The target is an MmcQ/YjbR family DNA-binding protein from Micromonosporaceae.

Target sequence: MTAPGDVPPEVLDRLRPICLGLPETYEEPAWVGTRWRIRKRTIAHVLTVDPDRQPVHARAAAVGQPACLLTFRSPLDEIAGLLATGHPFYKPDWSPNVMGMVLDANTDWEEVGELLTESYCVMAPKRLAARVIPPAPPIG

Starting minibinder: MSAAARRALERLKRFGMGRIRSTRRLEAALYGMLLDVREVPVEEVESAAGDMREFVSIVRPKAPPEGLPRIEELSRRIEAEARRRLSR

Structure prediction before any mutation:
Amino acid sequence: MTAPGDVPPEVLDRLRPICLGLPETYEEPAWVGTRWRIRKRTIAHVLTVDPDRQPVHARAAAVGQPACLLTFRSPLDEIAGLLATGHPFYKPDWSPNVMGMVLDANTDWEEVGELLTESYCVMAPKRLAARVIPPAPPIG
Amino acid sequence: MSAAARRALERLKRFGMGRIRSTRRLEAALYGMLLDVREVPVEEVESAAGDMREFVSIVRPKAPPEGLPRIEELSRRIEAEARRRLSR
Repeated sequence: MTAPGDVPPEVLDRLRPICLGLPETYEEPAWVGTRWRIRKRTIAHVLTVDPDRQPVHARAAAVGQPACLLTFRSPLDEIAGLLATGHPFYKPDWSPNVMGMVLDANTDWEEVGELLTESYCVMAPKRLAARVIPPAPPIG
Repeated sequence: MSAAARRALERLKRFGMGRIRSTRRLEAALYGMLLDVREVPVEEVESAAGDMREFVSIVRPKAPPEGLPRIEELSRRIEAEARRRLSR
């Protein structure tokens, strides 16, 4: 299991309210870093990558020195578009619907909130996702 | 009807009708619509372009000002692709 000091505390302080504010999500340690899940499906995983210790993550993110990375799920139709915007997004190759981003001092945490809410809706049962995403308005 | 434009509009509604902060997600949506215009049957091309125009009309007043030139550029590319499909 990953030691708590591998992810900067300020990053965890930002991610916890976002992830744990979603219905029935829970936090647990991953092999490296911290992850949040719904019904045993991962919606977010944060880790500090050392290229000497996590070469797969480092290669996927194209980082040559320690970096803080967040991976999450995206709808398949959003993935190509996010990649086309460039940094901080990258594409991990171990699942079709996984996206990654490098976290740093310039991270837009409202953007992260939007992305992780969408990740939840990709992975959660429809009944739970509906509690986060209201149906179309009755009066247009 | 364009699936990418419909999904983009539904995502906007999930985050309310206030200020949109993420220009990258707006760009991603427009790239999805460009793919739709390239791939839908020719009789659906004009509808797909119309859905893109509706999306842009909703997001333009809410987008960060620094993102507007990119949104307009991608909108022009989608319109050009629609014209290309309809002229062939």

Nothing here is assayed; all structures and effects on binding are model predictions.

Round 1. M17G/S47A on the binder: predicted binding far up from the starting design. The start has no reliable placement on the target, whereas this variant does. Neither G17, in a binder loop, nor A47, in its helix 3, keeps a contact with the target, so contacts do not explain the gain, and neither replacement can be credited alone. The pair becomes the baseline.

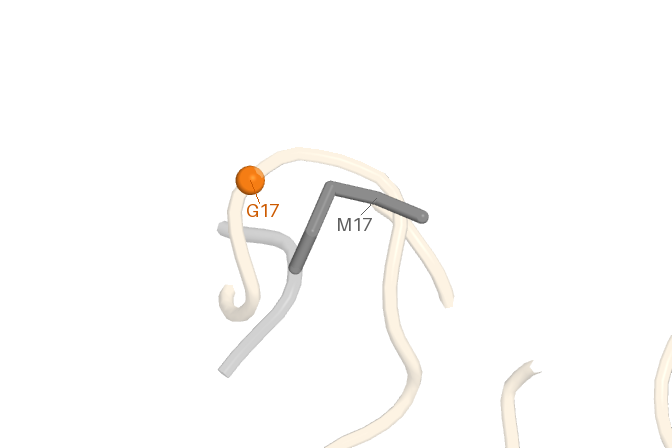
M17G, old side chain in gray and new in orange, with no target residue (blue in close-ups) near enough to draw. Throughout, dashed lines are the polar contacts of just the one model drawn; only those that persist from model to model count as bonds in the text.

Round 2. In the S22D variant, the binder's modelled hold on the target is much weaker. Loop residue S22 only grazes target E114, and with aspartate there the complex becomes uncertain. The added negative charge may be repelled by that glutamate. The baseline stands.

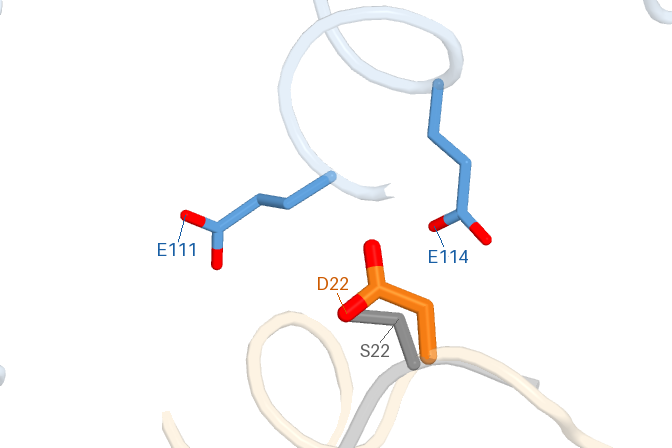
S22D laid onto the baseline pose, with target E111 and E114.

Round 3. Within the binder, F15Y/S22A greatly decreases predicted affinity. In the baseline, loop residue F15 rests against target E114, T117 and P134; the variant has no dependable pose. The tyrosine hydroxyl may fit poorly there, but its effect cannot be separated from that of S22A. Both replacements are dropped.

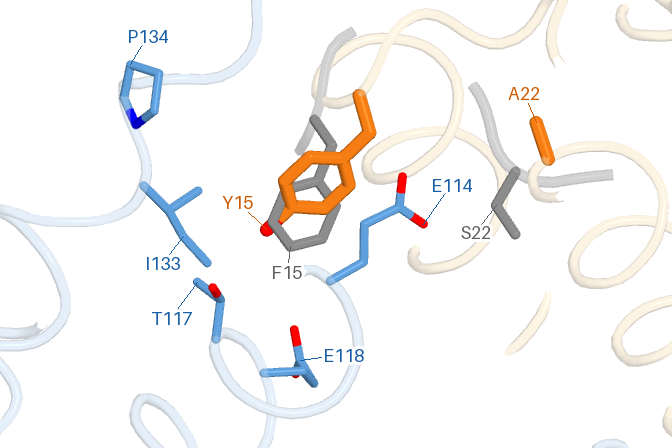
F15Y/S22A, with target E114, T117, E118, I133 and P134.

Round 4. Computed for M33F: much weaker binding to the target. M33, in binder helix 2, makes no lasting target contact, yet the variant cannot be placed with confidence. Interface contacts offer no explanation, though a rigid ring might disturb the binder's own packing. M33 stays.

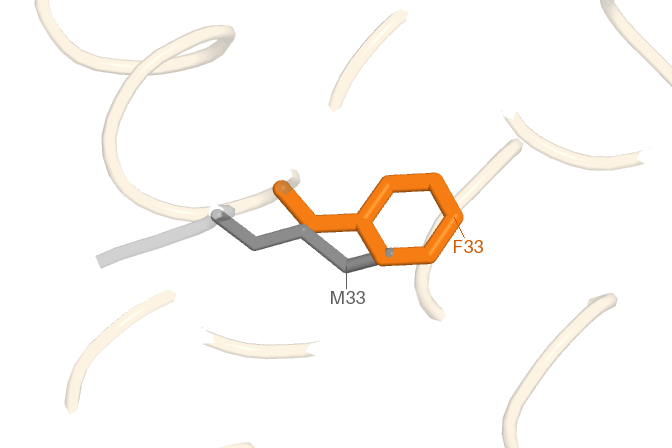
M33F, with no target residue close enough to draw.

Round 5. Predicted binding strength for the F15L variant is far lower than for the baseline. Leucine keeps the position hydrophobic, but no reliable pose remains. This suggests that packing against target E114, T117 and P134 depends on the size or flat shape of the phenyl ring. F15 is retained.

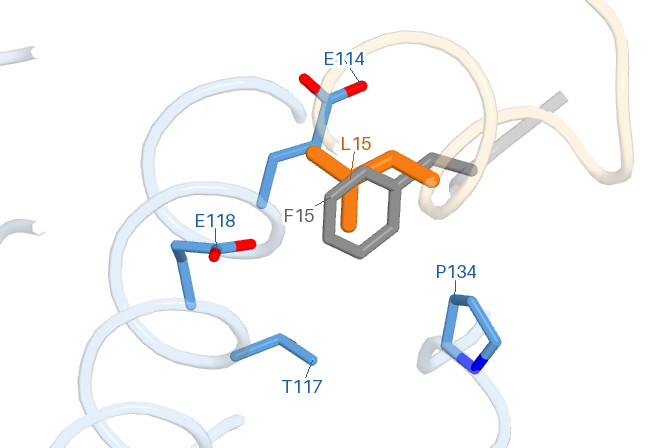
F15L superimposed on the baseline pose, with target E114, T117, E118 and P134.

Round 6. A4M/R24A on the binder: predicted binding sharply down from the baseline. A4, in helix 1, only brushes target D77. R24, in helix 2, lies against target T85, F89 and E111, hydrogen-bonds to the H87 backbone and forms a salt bridge with E111. The variant has no well-defined pose. Losing the arginine is the likelier cause, although the pair does not isolate it, and neither replacement is kept.

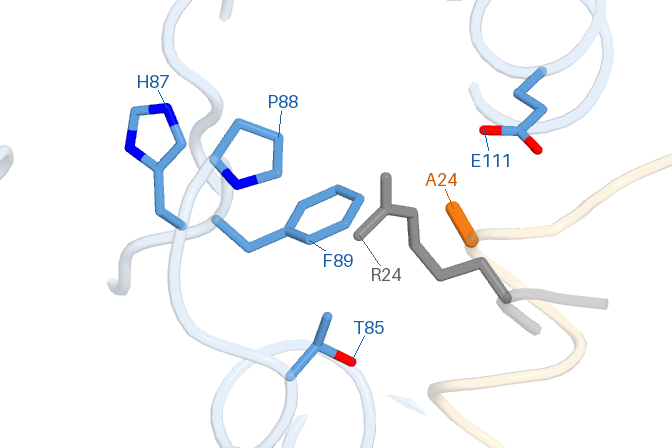
R24A, with target T85, H87, P88, F89 and E111.

Round 7. In the R7M/R25A variant, the binder's computed hold on the target is far weaker. In the baseline, R7 in helix 1 forms a salt bridge with target D77, and R25 in helix 2 does so with target E78 and E114. With both charges removed, the placement is uncertain. A poorer match to this acidic surface is plausible, but each replacement's share is unknown. Both arginines stay.

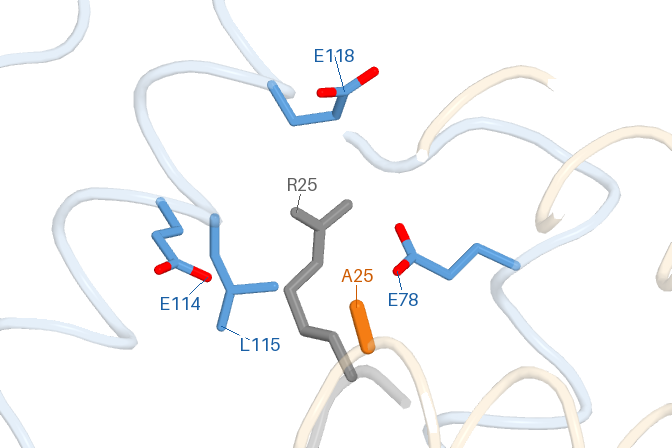
R25A laid onto the baseline pose, with target E78, E114, L115 and E118.

Round 8. Within the binder, the R25K change strongly decreases expected affinity. Lysine preserves the charge, yet no trustworthy pose results. Bridging target E78 and E114 probably takes the longer reach and broad, hydrogen-bonding guanidinium group of arginine. The baseline is unchanged.

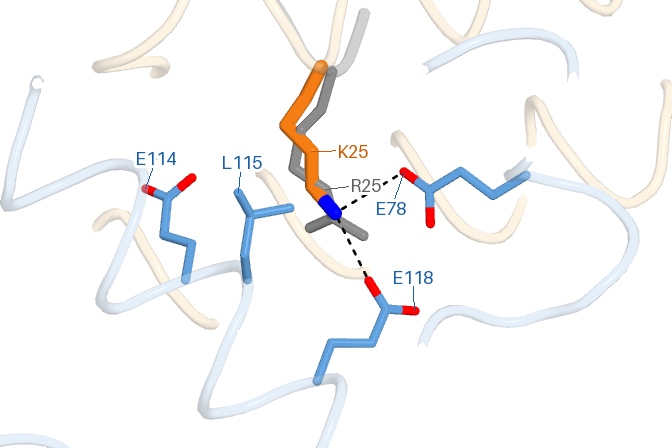
R25K, with target E78, E114, L115 and E118.

Round 9. Computed for Y31L: tighter binding to the target. At this position in binder helix 2, tyrosine and leucine both sit against target A84 and T85. Since the partners are the same, the reason is an inference: leucine may fit this small patch more snugly than a bulky ring with a polar tip. Y31L joins the baseline.

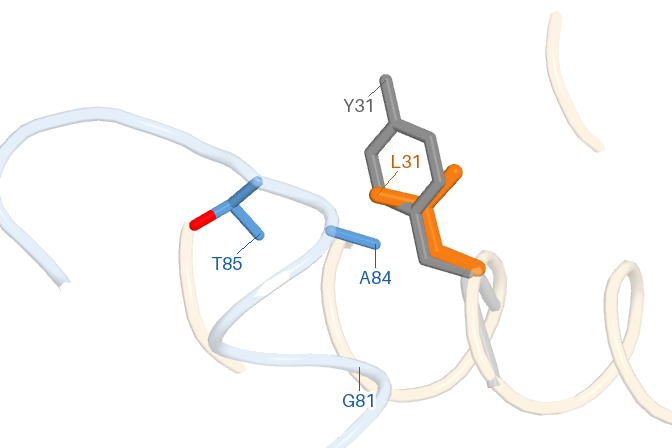
Y31L, with target G81, A84 and T85.

Round 10. Modelled binding strength for the R24Y variant is far lower than for the baseline. The binder no longer has a convincing placement. Tyrosine offers surface for packing against target T85 and F89 but cannot form the salt bridge with E111, so bulk alone seems insufficient here. R24 stays.

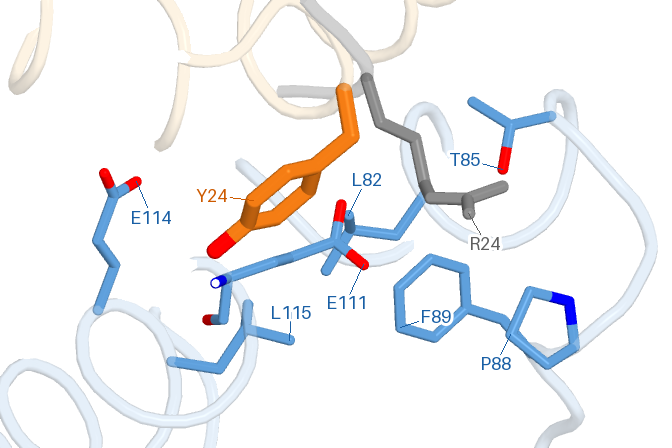
R24Y overlaid on the baseline pose, with target L82, T85, P88, F89, E111, E114 and L115.

Round 11. K13F on the binder: predicted binding up from the baseline. Neither lysine nor phenylalanine at this helix 1 position stays in contact with the target. Elsewhere, binder R21 gains packing against target E114, and binder R25 gains packing and a salt bridge with target E118. The benefit looks indirect, perhaps through a shift in how the binder presents these arginines. K13F is carried forward.

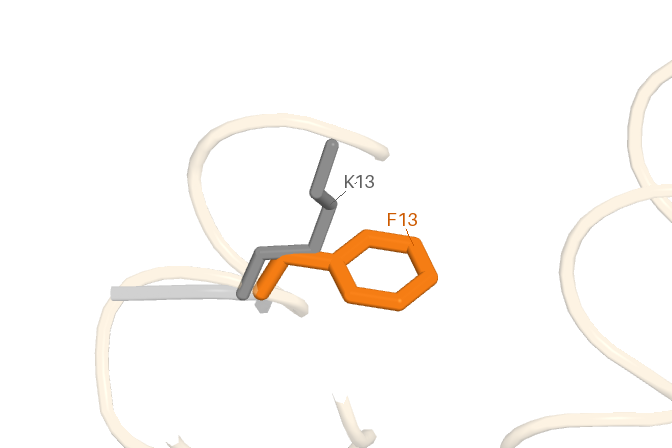
K13F, with no target residue near enough to show.

Round 12. In the A28S variant, the binder's predicted hold on the target is much weaker. A28, in helix 2, nestles against target G81 and L82. Serine keeps that packing and adds hydrogen bonds to their backbone, but binder F15 and R25 both lose packing against target E118. The hydroxyl may crowd a close approach between helices, or cost more to strip of water than its new bonds repay. A28 is retained.

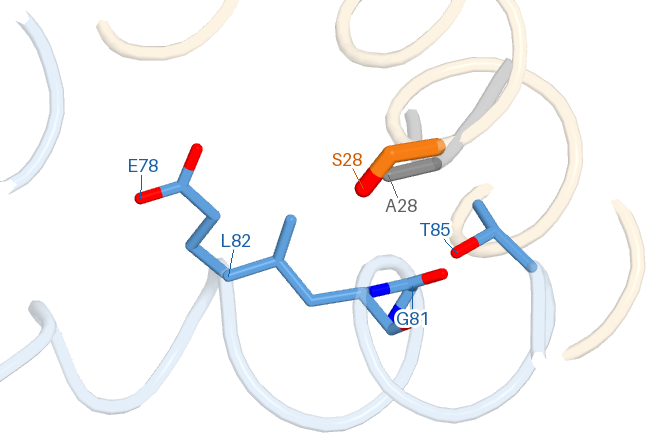
A28S, with target E78, G81, L82 and T85.

Round 13. Within the binder, the F15M change greatly decreases computed affinity. In this baseline F15 lies against target E114, T117 and E118, while methionine keeps only E114 and T117. Binder R21 and R25 also lose packing against target E114 and E118, respectively, and a new contact between binder I58 and target I139 does not compensate. As with leucine, a nonaromatic side chain seems a poor substitute for the ring. F15 stays.

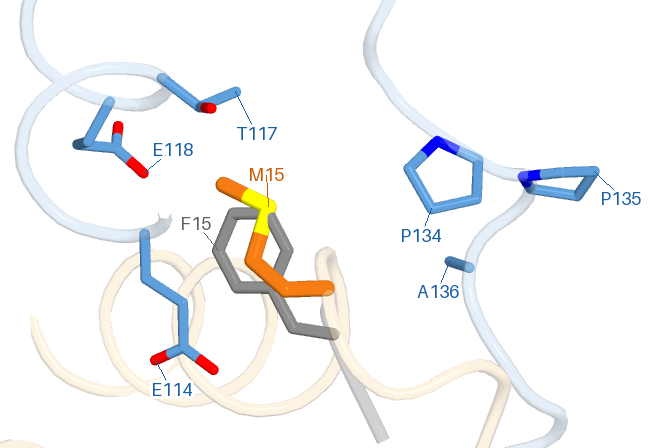
F15M, with target E114, T117, E118, P134, P135 and A136.

Round 14. Computed for R24E/R25E: far weaker binding to the target. The baseline pairs binder R24 with target E111, and binder R25 with target E78, E114 and E118. Reversing both charges leaves no credible pose, consistent with lost salt bridges and repulsion among carboxylates. The pair is discarded.

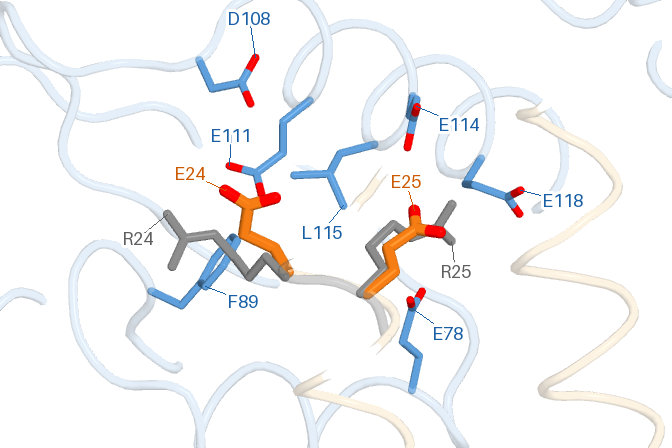
R24E/R25E laid onto the baseline pose, with target E78, F89, D108, E111, E114, L115 and E118.

Round 15. Expected binding strength for the R25F variant is much lower than for the baseline. The ring settles against target L82, E111, E114 and L115, but the salt bridges to E78, E114 and E118 are gone. Binder R11 also loses its salt bridge with target D77 and its packing against P75 and E118. Binder A4 gains packing against target D77, and binder R21 a salt bridge with target D108. These gains apparently cannot replace the charged network, and R25 is kept.

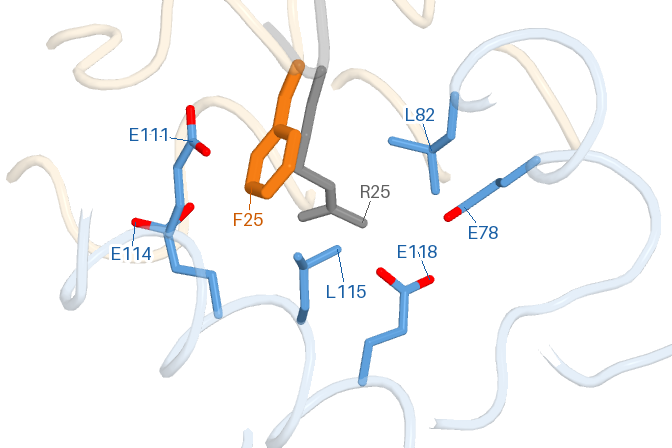
R25F, with target E78, L82, E111, E114, L115 and E118.

Round 16. R7H on the binder: predicted binding about level with the baseline. The salt bridge to target D77 becomes a hydrogen bond, while binder A4 and L9 gain packing against target D77 and I139, respectively. A polar contact may be enough here, or the added packing may offset a loss. With no clear gain, R7 stays.

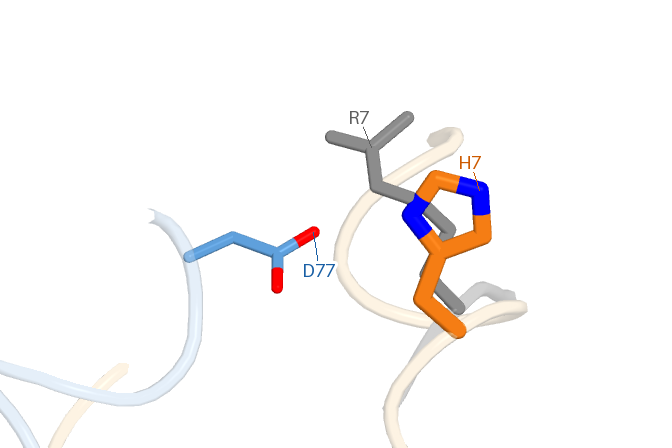
R7H, with target D77.

Round 17. In the R11H/E27V variant, the binder's modelled hold on the target is far weaker. R11, in helix 1, lies along target P75, E78 and E118 and forms salt bridges with D77 and E78. Histidine hydrogen-bonds to E78 and E118 and packs only against E118. In binder helix 2, E27 rests on target T85, which valine scarcely reaches. Binder R14 also loses its salt bridge with target E118, and binder R21 and R25 lose packing against target E114 and E118, respectively. The thinner charged network is a likely cause, but neither replacement is isolated. Both are dropped.

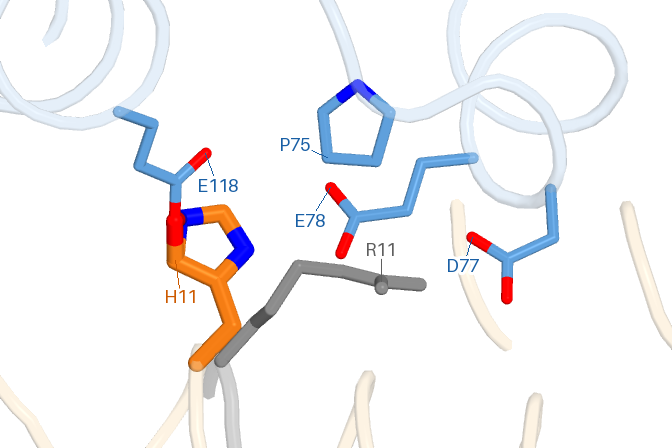
R11H, with target P75, D77, E78 and E118.

Round 18. Within the binder, the L31I change decreases predicted affinity. Leucine covers target A84 and T85, whereas isoleucine keeps only A84, possibly because it branches closer to the backbone. Binder R21 gains a salt bridge with target D108 and binder I58 meets target I139, without making up the difference. L31 stays.

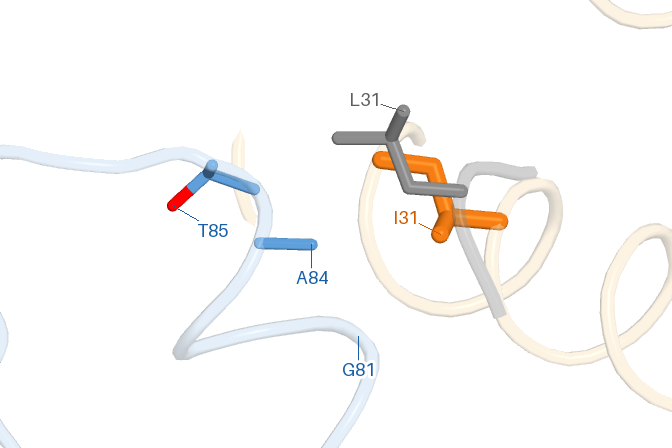
L31I, with target G81, A84 and T85.

The best design overall is the round 11 baseline, K13F/M17G/Y31L/S47A, which has a confidently modelled interface and is predicted to bind far better than the start.

Final sequence: MSAAARRALERLFRFGGGRIRSTRRLEAALLGMLLDVREVPVEEVEAAAGDMREFVSIVRPKAPPEGLPRIEELSRRIEAEARRRLSR

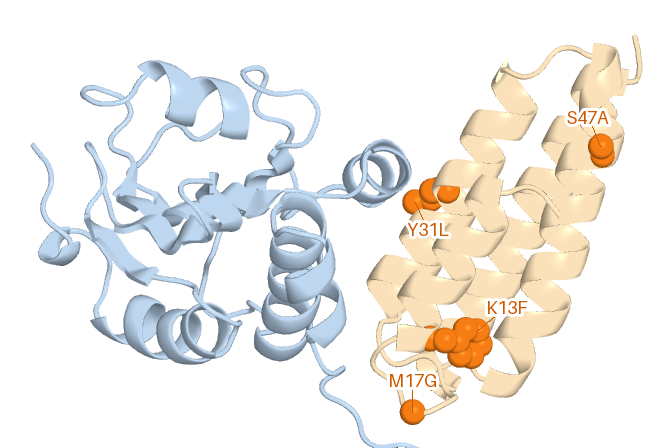
The whole final complex, with the target in pale blue, the binder in pale orange and the side chains that differ from the start as orange spheres.

The predictions favor a binder that meets this target's acidic helices with arginines. The clearest cases are binder R24, which engages target E111, T85, F89 and the H87 backbone, and binder R25, which bridges target E78, E114 and E118. Binder R11, R14 and R21 extend the salt bridges to target D77 and E78, to E118, and to E110 and E114, respectively, though none is tested alone. Binder position 7, facing target D77, accepts either arginine or histidine.

At the nonpolar contacts, the predictions favor particular shapes: phenylalanine at binder position 15 against target E114, T117 and E118, alanine at 28 against target G81 and L82, and leucine at 31 against target A84 and T85. Binder E27 and L35 add packing against target T85 and A80, respectively. Away from the contacts, the preferred binder has F13, M33 and the G17 and A47 pair.

The predictions argue against acidic residues at binder position 22 or at 24 and 25 together, tyrosine at 24, phenylalanine or even lysine at 25, leucine or methionine at 15, serine at 28 and isoleucine at 31. Keeping a residue's charge or hydrophobicity, or adding a hydrogen bond, does not by itself preserve predicted binding on this surface.